Helical minibinder against a Clostridium shikimate kinase

A tyrosine on a surface helix is the landmark of this site on shikimate kinase from an unclassified Clostridium. Around it lie aliphatic side chains, several acidic residues and a short loop. The binder is a 91-residue minibinder that meets this surface with its first two helices. All structures here are computed, and every binding outcome is a prediction drawn from them rather than a measurement.

Target sequence: MENRNIALIGMSGCGKTTIGKLLAEKLKLLFYDVDLYIEKGQEKSIKDIFLNGEEYFRKIESLALEEIVNKGGYKVIATGGGVVKDPKNMEHFGEDFIIVFLNRNIEAIAEDIDVSNRPLLSEDLSKIYMIYEQRLPLYKKYCDFEIKYKESIKETIDEILHILS

Starting binder sequence: SEETVEELFKELLNEMVEARQKVVEAYKKEEKGSEKGKKLKKLLKILLKHIFAVIRIYFAYLKNPEIDEEDAKEAMKETFEEFLKAIKAYQ

The two are predicted to dock like this:
């Protein structure tokens, strides 16, 4: 496999960080999680940054993406679930990145979120569905490859490695 | 006198979420790996599928003016009946 840069897109909870970290290990690439990168640089949680508004966060997100993309070395980037909402974010990847969409079943996403300390409410489930429906066309528009998430992390990684080969 | 699609949706969704929450609470009381816990976890997944099916029916109705109001209501009620059957079959 020749060295290639990889960006993972998909809903929050679709496994981008877990899959991305393991993929980077297998391919011997650097790994960045954009949300973690933002939190470290801002010394604040994503939630706290959003208190200043979504437009503010999207500017920080775009700058963080630009910084990561311009770092030396080949890398795997795990993006935030909303990265596709601003086309300028997607422009940072250019032609040097293979963009992989991890399409995970929303029932599975909701089930994993349910392990938090609070119950899933009616409005949470409707919101998950609405966000998925709104973003699905954007994920499909920007991705080079769409991976239907398998029940196994190993199978998902193996499918990604196969597509890249 | 008749419920709107939106009113029925909210009513059914709230009932389904409340019923599922009781199963979540029962699941949390089980020892990890117990047979009862495994069965409850499987039930919880089935219940979520029915909840999202009701959600899909409602939003399909909102996006598609060709869908008849009574057909949407009937589909949601049928899905709710399957949800209830899943709980009863588990007991």
């Amino acid at each position: 496999m020749e060295n290639r840069n990889i960006a993972l897109i998909g809903m929050s909870g679709c496994g981008k960080t877990t899959i991305g970290k393991l993929l980077a290990e297998k391919l011997k690439l650097l790994f960045y999680d954009v949300d973690l990168y933002i939190e470290k640089g801002q010394e604040k949680s994503i939630k706290d940054i959003f208190l200043n508004g979504e437009e503010y966060f999207r500017k920080i997100e775009s700058l963080a993406l630009e910084e990561i993309v311009n770092k030396g070395g080949y890398k795997v980037i795990a993006t935030g679930g909303g990265v596709v909402k601003d086309p300028k974010n997607m422009e940072h990847f250019g032609e040097d990145f293979i963009i992989v969409f991890l399409n995970r079943n929303i029932e599975a996403i909701a089930e994993d979120i349910d392990v938090s300390n609070r119950p899933l409410l009616s409005e949470d489930l409707s919101k998950i569905y609405m966000i998925y429906e709104q973003r699905l066309p954007l994920y499909k528009k920007y991705c080079d490859f769409e991976i239907k998430y398998k029940e196994s992390i190993k199978e998902t990684i193996d499918e990604i490695l196969h597509i890249l080969s | 006198s008749e419920e709107t699609v939106e009113e029925l949706f909210k009513e059914l969704l709230n009932e389904m979420v409340e019923a599922r929450q009781k199963v979540v609470e029962a699941y949390k009381k089980e020892e990890k790996g117990s047979e009862k816990g495994k069965k409850l976890k499987k039930l919880l997944k089935i219940l979520l599928k029915h909840i999202f099916a009701v959600i899909r029916i409602y939003f399909a109705y909102l996006k598609n003016p060709e869908i008849d109001e009574e057909d949407a209501k009937e589909a949601m009620k049928e899905t709710f009946e399957e949800f209830l059957k899943a709980i009863k079959a588990y007991q």

At the start, binder helix 1 runs past the target's Pro119, Leu121 and Ser122 and forms a salt bridge to Asp114. Helix 2 covers the target's Ala110, Leu125 and the landmark Tyr129, and forms a salt bridge to Glu107. All replacements are in the binder. Each variant is built on and compared with the reference, meaning the best design so far.

1. Following Val17 to Phe, predicted binding is reduced. Val17, on helix 1, rests against the target's Leu121 and Ser122. The ring keeps both and also reaches Leu120 and Leu125, but the binder's Leu13 loses contact with Ser122. The added bulk may disturb how the helix sits against the target.

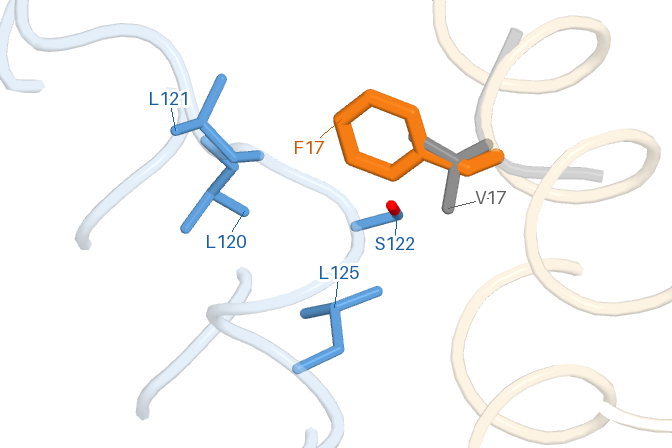
Val17 to Phe beside target Leu120, Leu121, Ser122 and Leu125, with the old side chain gray, the new one orange and target residues blue. The close-ups each come from a single predicted structure, whose polar contacts are dashed; the discussion ignores those that don't recur across predictions.

2. Leu48 to Ile gives stronger predicted binding than the reference. On helix 2, the leucine touches the target's Ala110 and Glu111. Isoleucine keeps Ala110 and exchanges Glu111 for Glu107 and Leu125. Branching closer to the backbone probably fits the same hydrophobic volume better between Ala110 and Leu125. Ile48 is carried forward.

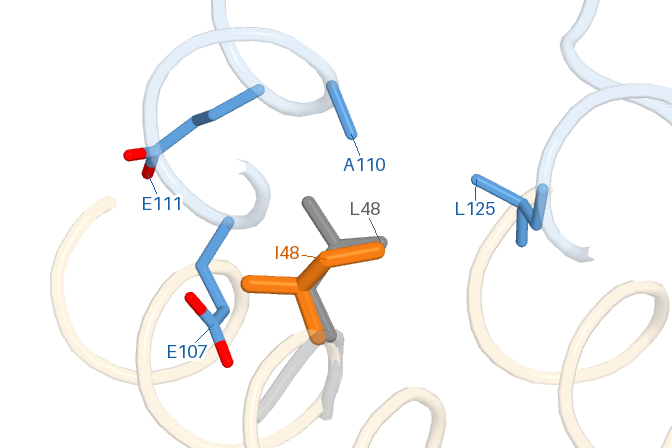
Leu48 to Ile, with target Glu107, Ala110, Glu111 and Leu125.

3. For Arg56 to Trp, the binding prediction is weakened. This helix 2 arginine lies against the target's Tyr129 and forms the salt bridge to Glu107. Tryptophan preserves the tyrosine contact but has no charge to offer the glutamate, which is the likely cost.

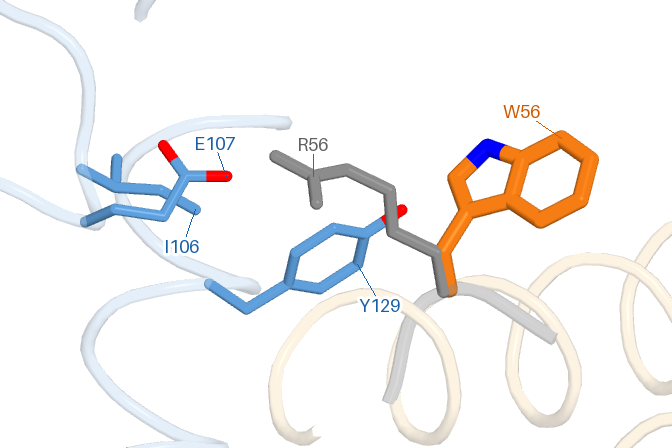
Arg56 to Trp, with target Ile106, Glu107 and Tyr129.

4. Following Phe52 to Leu and Phe59 to Trp, predicted binding is greatly reduced. In the reference, Phe52 sits in the middle of the helix 2 face, among the target's Ile106, Glu107, Ala110, Leu125 and Tyr129, while Phe59 covers Tyr129 and Met130. The variant cannot be placed reliably on the target, so its contacts are unknown. Leucine may underfill its space, or tryptophan may overfill its own.

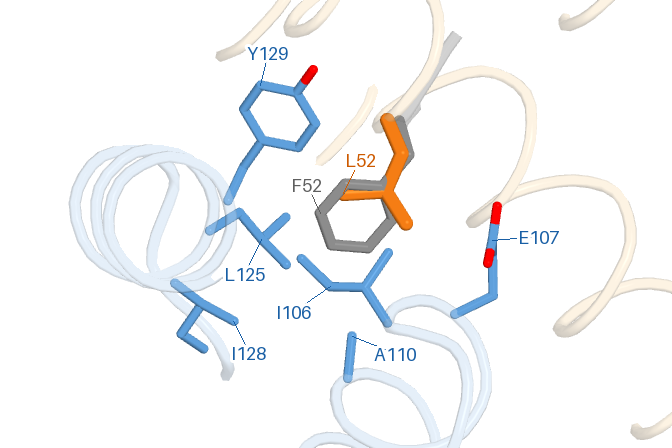
Phe52 to Leu, with target Ile106, Glu107, Ala110, Leu125, Ile128 and Tyr129.

5. Val17 to Leu is predicted to bind far more weakly than the reference. Leucine adds the target's Leu125 to valine's contacts with Leu121 and Ser122, and binder Ile48 gains Glu111, but the hydrogen bond from binder Asn14 to Ser122 disappears. Both larger residues at position 17 thus cost a neighbour its hold on Ser122, which suggests limited room. The contacts do not clearly explain why leucine costs so much.

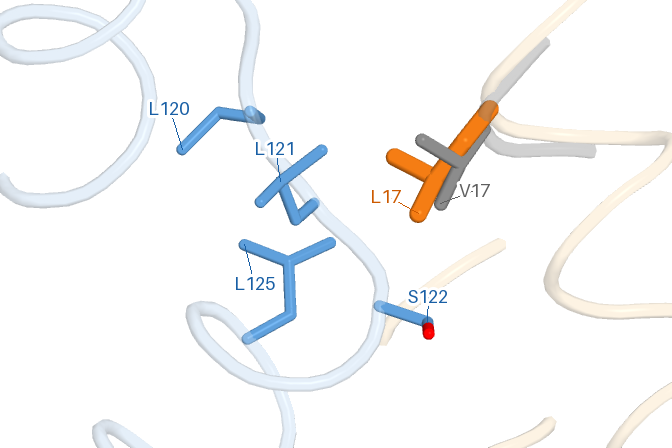
Val17 to Leu, with target Leu120, Leu121, Ser122 and Leu125.

6. For Asn14 to Gln, the binding prediction is essentially unchanged. Both amides hydrogen-bond from helix 1 to the target's Ser122, so the extra methylene seems to be accommodated without benefit. The reference keeps Asn14.

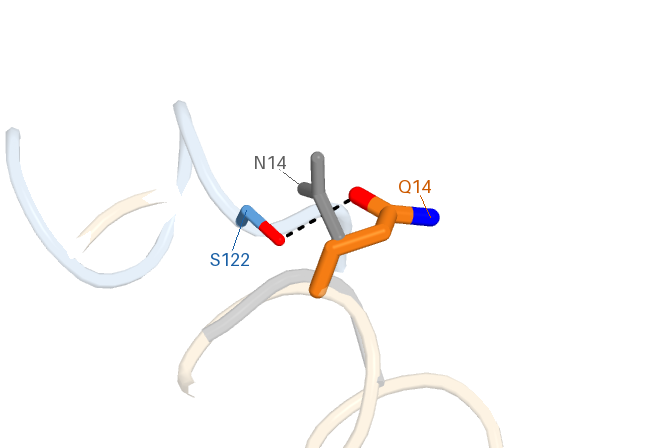
Asn14 to Gln, with target Ser122.

7. Following Phe9 to Tyr and Phe52 to Pro, predicted binding falls sharply. Phe9, on helix 1, only grazes the target's Ser126, whereas Phe52 is central. Modelling yields no dependable arrangement of the complex. Proline is the likelier cause, since it removes the ring and interrupts backbone hydrogen bonding in helix 2, although it is not tested alone.

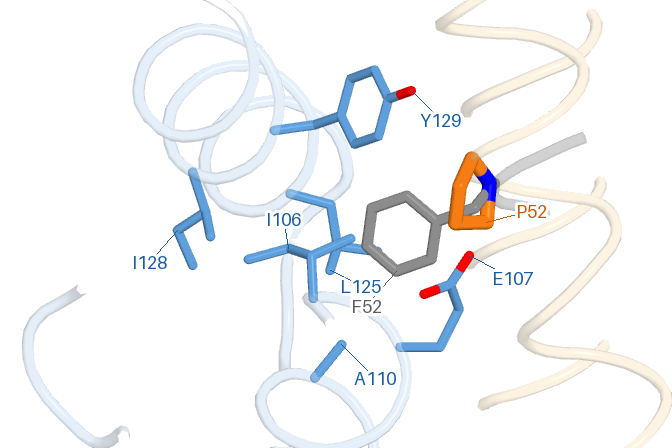
Phe52 to Pro, with target Ile106, Glu107, Ala110, Leu125, Ile128 and Tyr129.

8. Leu13 to Ile with Phe52 to Tyr is about equivalent to the reference in predicted binding. On helix 1, isoleucine touches the target's Ser122 as leucine does. Tyr52 retains all the phenylalanine's partners and adds a hydrogen bond to the backbone of target Leu125. That bond may only repay the cost of taking a hydroxyl out of water, or the two replacements may offset each other. Neither is kept.

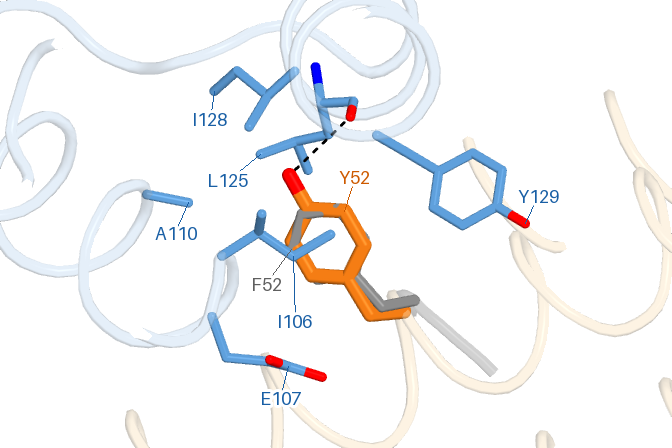
Phe52 to Tyr, with target Ile106, Glu107, Ala110, Leu125, Ile128 and Tyr129.

9. For Ile48 to Met with Phe52 to Ser, the binding prediction is much weaker. Methionine meets the same target residues as isoleucine. Serine hydrogen-bonds to the target's Glu107 and Tyr129 but gives up Ile106, Ala110 and Leu125, and binder Arg56 comes away from Tyr129. The lost hydrophobic cover at position 52 is the more plausible cause, though a share for methionine cannot be excluded.

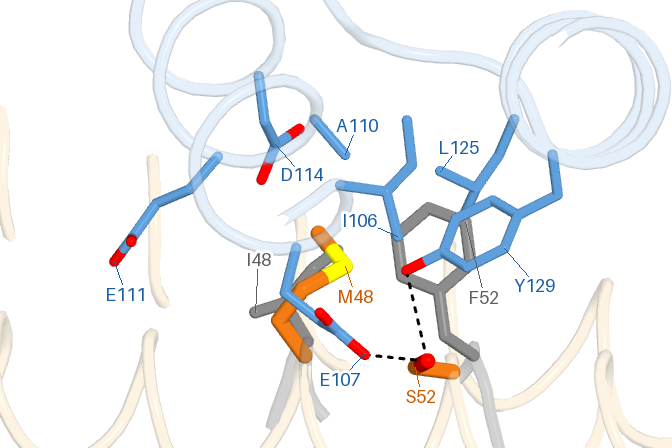
Phe52 to Ser and Ile48 to Met, with target Ile106, Glu107, Ala110, Leu125 and Tyr129.

10. Following Ile48 to Tyr and Phe52 to Trp, predicted binding is greatly reduced. Tyr48 touches the target's Ala110 and Glu111, abandoning Glu107 and Leu125. Trp52 keeps the phenylalanine's contacts and extends to Ile128. Two enlarged side chains one helical turn apart may crowd this patch, but their effects cannot be separated.

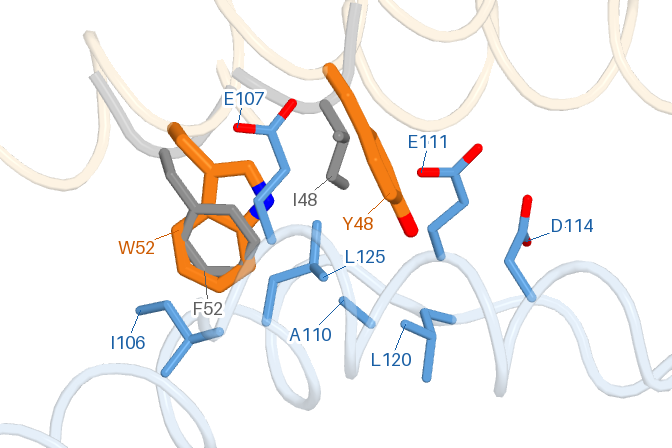
Phe52 to Trp and Ile48 to Tyr, with target Ile106, Glu107, Ala110, Glu111 and Leu125.

11. Ile48 to Thr is far weaker than the reference in predicted binding. Threonine shares isoleucine's branching but is shorter and polar. It touches only the target's Glu107, losing Ala110 and Leu125, and the salt bridge from binder Arg56 to Glu107 also breaks. Position 48 appears to need hydrophobic reach as well as shape.

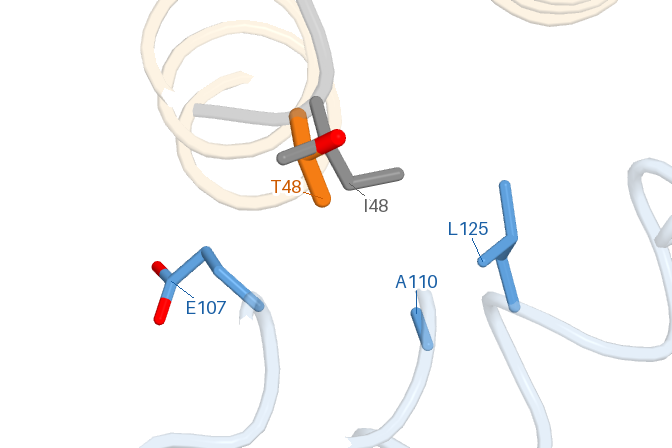
Ile48 to Thr, with target Glu107, Ala110 and Leu125.

12. For Lys28 to Glu, the binding prediction is weakened. The lysine, on helix 1, brushes the target's Asp114, Val115 and Ser116. Glutamate makes no lasting contact, although binder Ile48 picks up Glu111. Repulsion from Asp114 and nearby acids could explain why such a peripheral position matters.

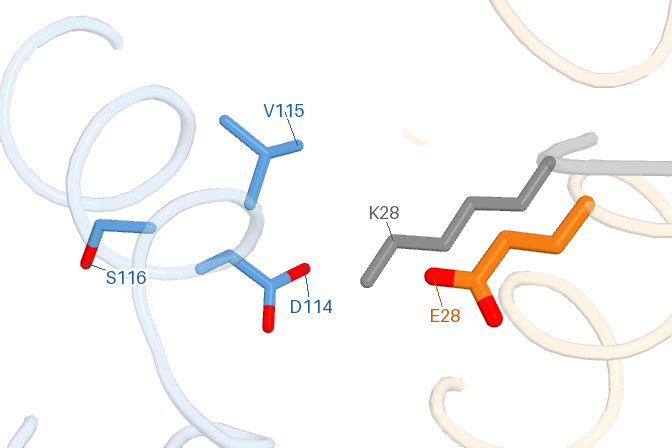
Lys28 to Glu, with target Asp114, Val115 and Ser116.

13. Following Lys49 to His, predicted binding is essentially unaltered. The helix 2 lysine is only just within reach of the target's Glu107, while histidine lies against it and forms a hydrogen bond. Binder Ile48 shifts from Glu107 to Glu111. The new bond may simply balance the loss of a full positive charge, and Lys49 stays.

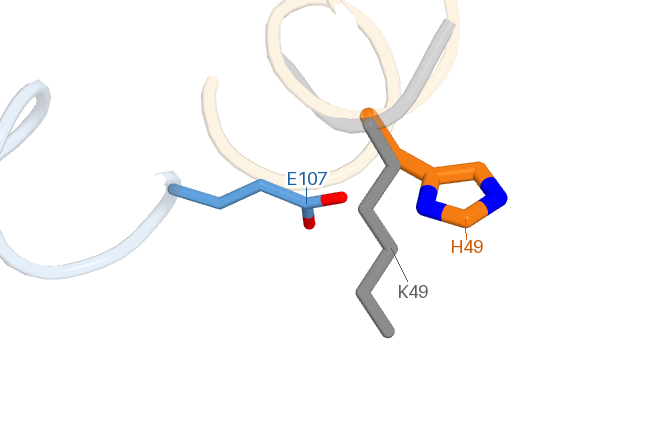
Lys49 to His, with target Glu107.

14. Ile55 to Met with Phe59 to Tyr gives weaker predicted binding than the reference. Both helix 2 positions keep their target partners: Leu125 and Tyr129 for position 55, and Tyr129 and Met130 for position 59. Further along the helix, binder Ile48 loses Ala110. That hints at a small shift in seating, but the contacts do not show which replacement is responsible.

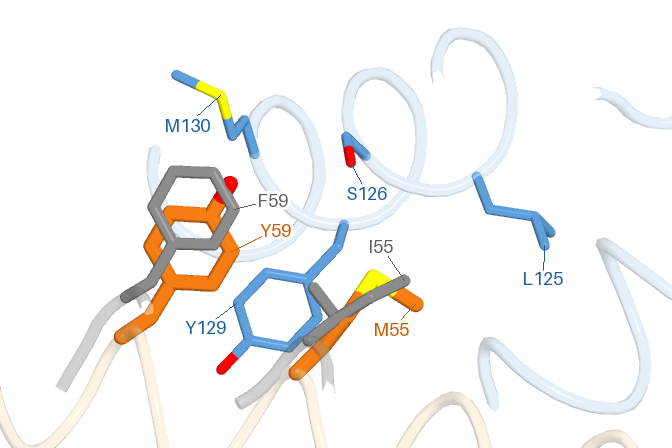
Ile55 to Met and Phe59 to Tyr, with target Leu125, Ser126, Tyr129 and Met130.

15. For Phe9 to Leu with Lys41 to Ala, the binding prediction is weakened. Leu9 loses the faint contact with the target's Ser126. Position 41, on helix 2, remains marginally in touch with Glu111, and binder Val17 loses Leu121. Removing a positive charge near Glu111 could matter, as could altered support for helix 1, and the pair leaves this unresolved.

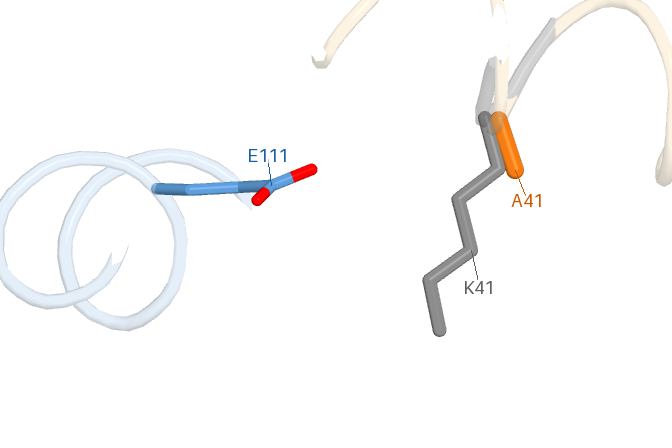
Lys41 to Ala, with target Glu111.

16. Following Leu13 to Ala, predicted binding is enhanced. Leucine leans on the target's Ser122, which alanine hardly reaches, yet binder Ile55 and Phe59 both gain contact with Ser126. Trimming the side chain probably lets helix 2 settle closer. This fits the lack of gain in variant 8, where isoleucine leaves the bulk in place. Ala13 joins Ile48 in the reference.

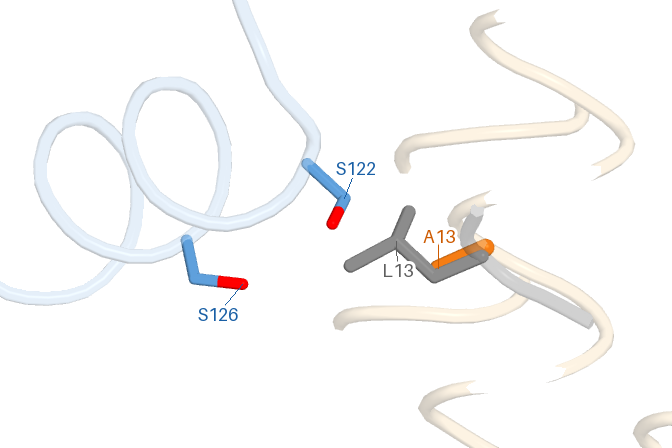
Leu13 to Ala, with target Ser122 and Ser126.

17. Arg20 to Gln with Ile48 to Lys is predicted to bind far more weakly than the reference. There, Arg20 on helix 1 forms the salt bridge to the target's Asp114, and Ile48 touches Glu107 and Ala110. The variant has no trustworthy modelled position on the target. Glutamine cannot supply the ion pair, and lysine brings charge to a spot that seems to prefer hydrocarbon, so either could account for the drop.

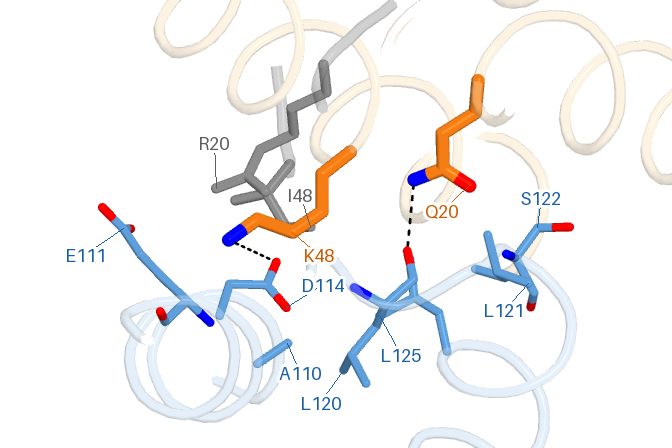
Ile48 to Lys and Arg20 to Gln, with target Ala110, Glu111, Asp114, Leu120 and Leu125.

18. For Arg20 to Lys with Lys41 to Arg, the binding prediction is improved. Lys20 keeps the salt bridge to the target's Asp114, lies along that residue and adds a hydrogen bond to the Leu120 backbone. Where Lys41 only skims Glu111, Arg41 rests on Glu111 and Val115 and forms salt bridges to Glu111 and Asp112. Binder Val24, Leu44 and Ile51 also gain contacts, with Asp114, Glu111 and Leu125 respectively. Both cations appear better matched to this acidic stretch, though neither can be credited alone, and both are carried forward.

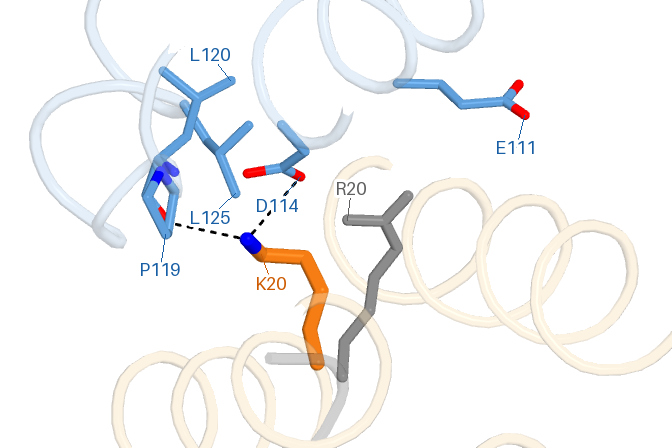
Arg20 to Lys, with target Glu111, Asp114, Pro119, Leu120 and Leu125.

The best design overall is variant 18, which combines Leu13 to Ala, Arg20 to Lys, Lys41 to Arg and Leu48 to Ile. It is predicted to bind far better than the starting design, and its interface is modelled with confidence.

Final binder sequence: SEETVEELFKELANEMVEAKQKVVEAYKKEEKGSEKGKKLRKLLKILIKHIFAVIRIYFAYLKNPEIDEEDAKEAMKETFEEFLKAIKAYQ

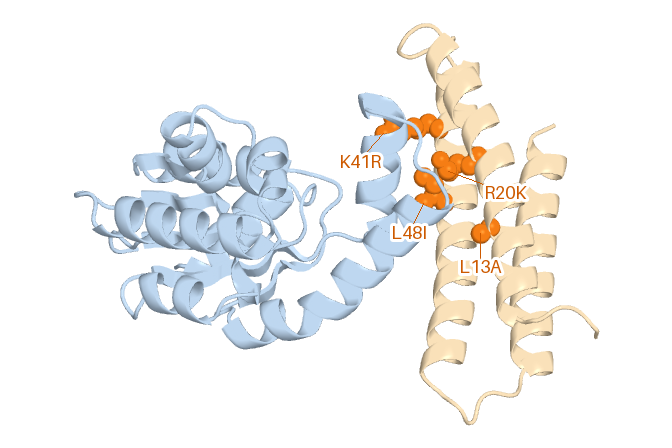
The whole final complex, with the target pale blue, the binder pale orange and side chains that differ from the start as orange spheres.

The predictions favor a fitted hydrophobic centre on binder helix 2, covering the target's Ala110, Leu125 and Tyr129. Position 48 does best with isoleucine. Position 52 suits phenylalanine, with tyrosine apparently tolerated; every other residue tried there fares much worse, though always alongside a second replacement. Ile55 and Phe59 complete the cover over Ser126, Tyr129 and Met130. On helix 1, the predictions favor small residues near the target's Ser122, namely Ala13 and Val17, and an amide at position 14 to hydrogen-bond with it.

Around this centre, they favor positive charges facing the target's acids: Lys20 and Lys28 near Asp114, Arg41 at Glu111 and Asp112, and Arg56 at Glu107. The final model also pairs binder Lys63 with Glu133, which no variant tests. The changes to avoid are extra bulk at position 17, a short polar residue at 48, loss of the six-membered ring at 52, removal of the charge at 56 and an acid at 28. An added contact or hydrogen bond does not by itself improve predicted binding, and a smaller side chain can be favored when it lets its neighbours reach the target.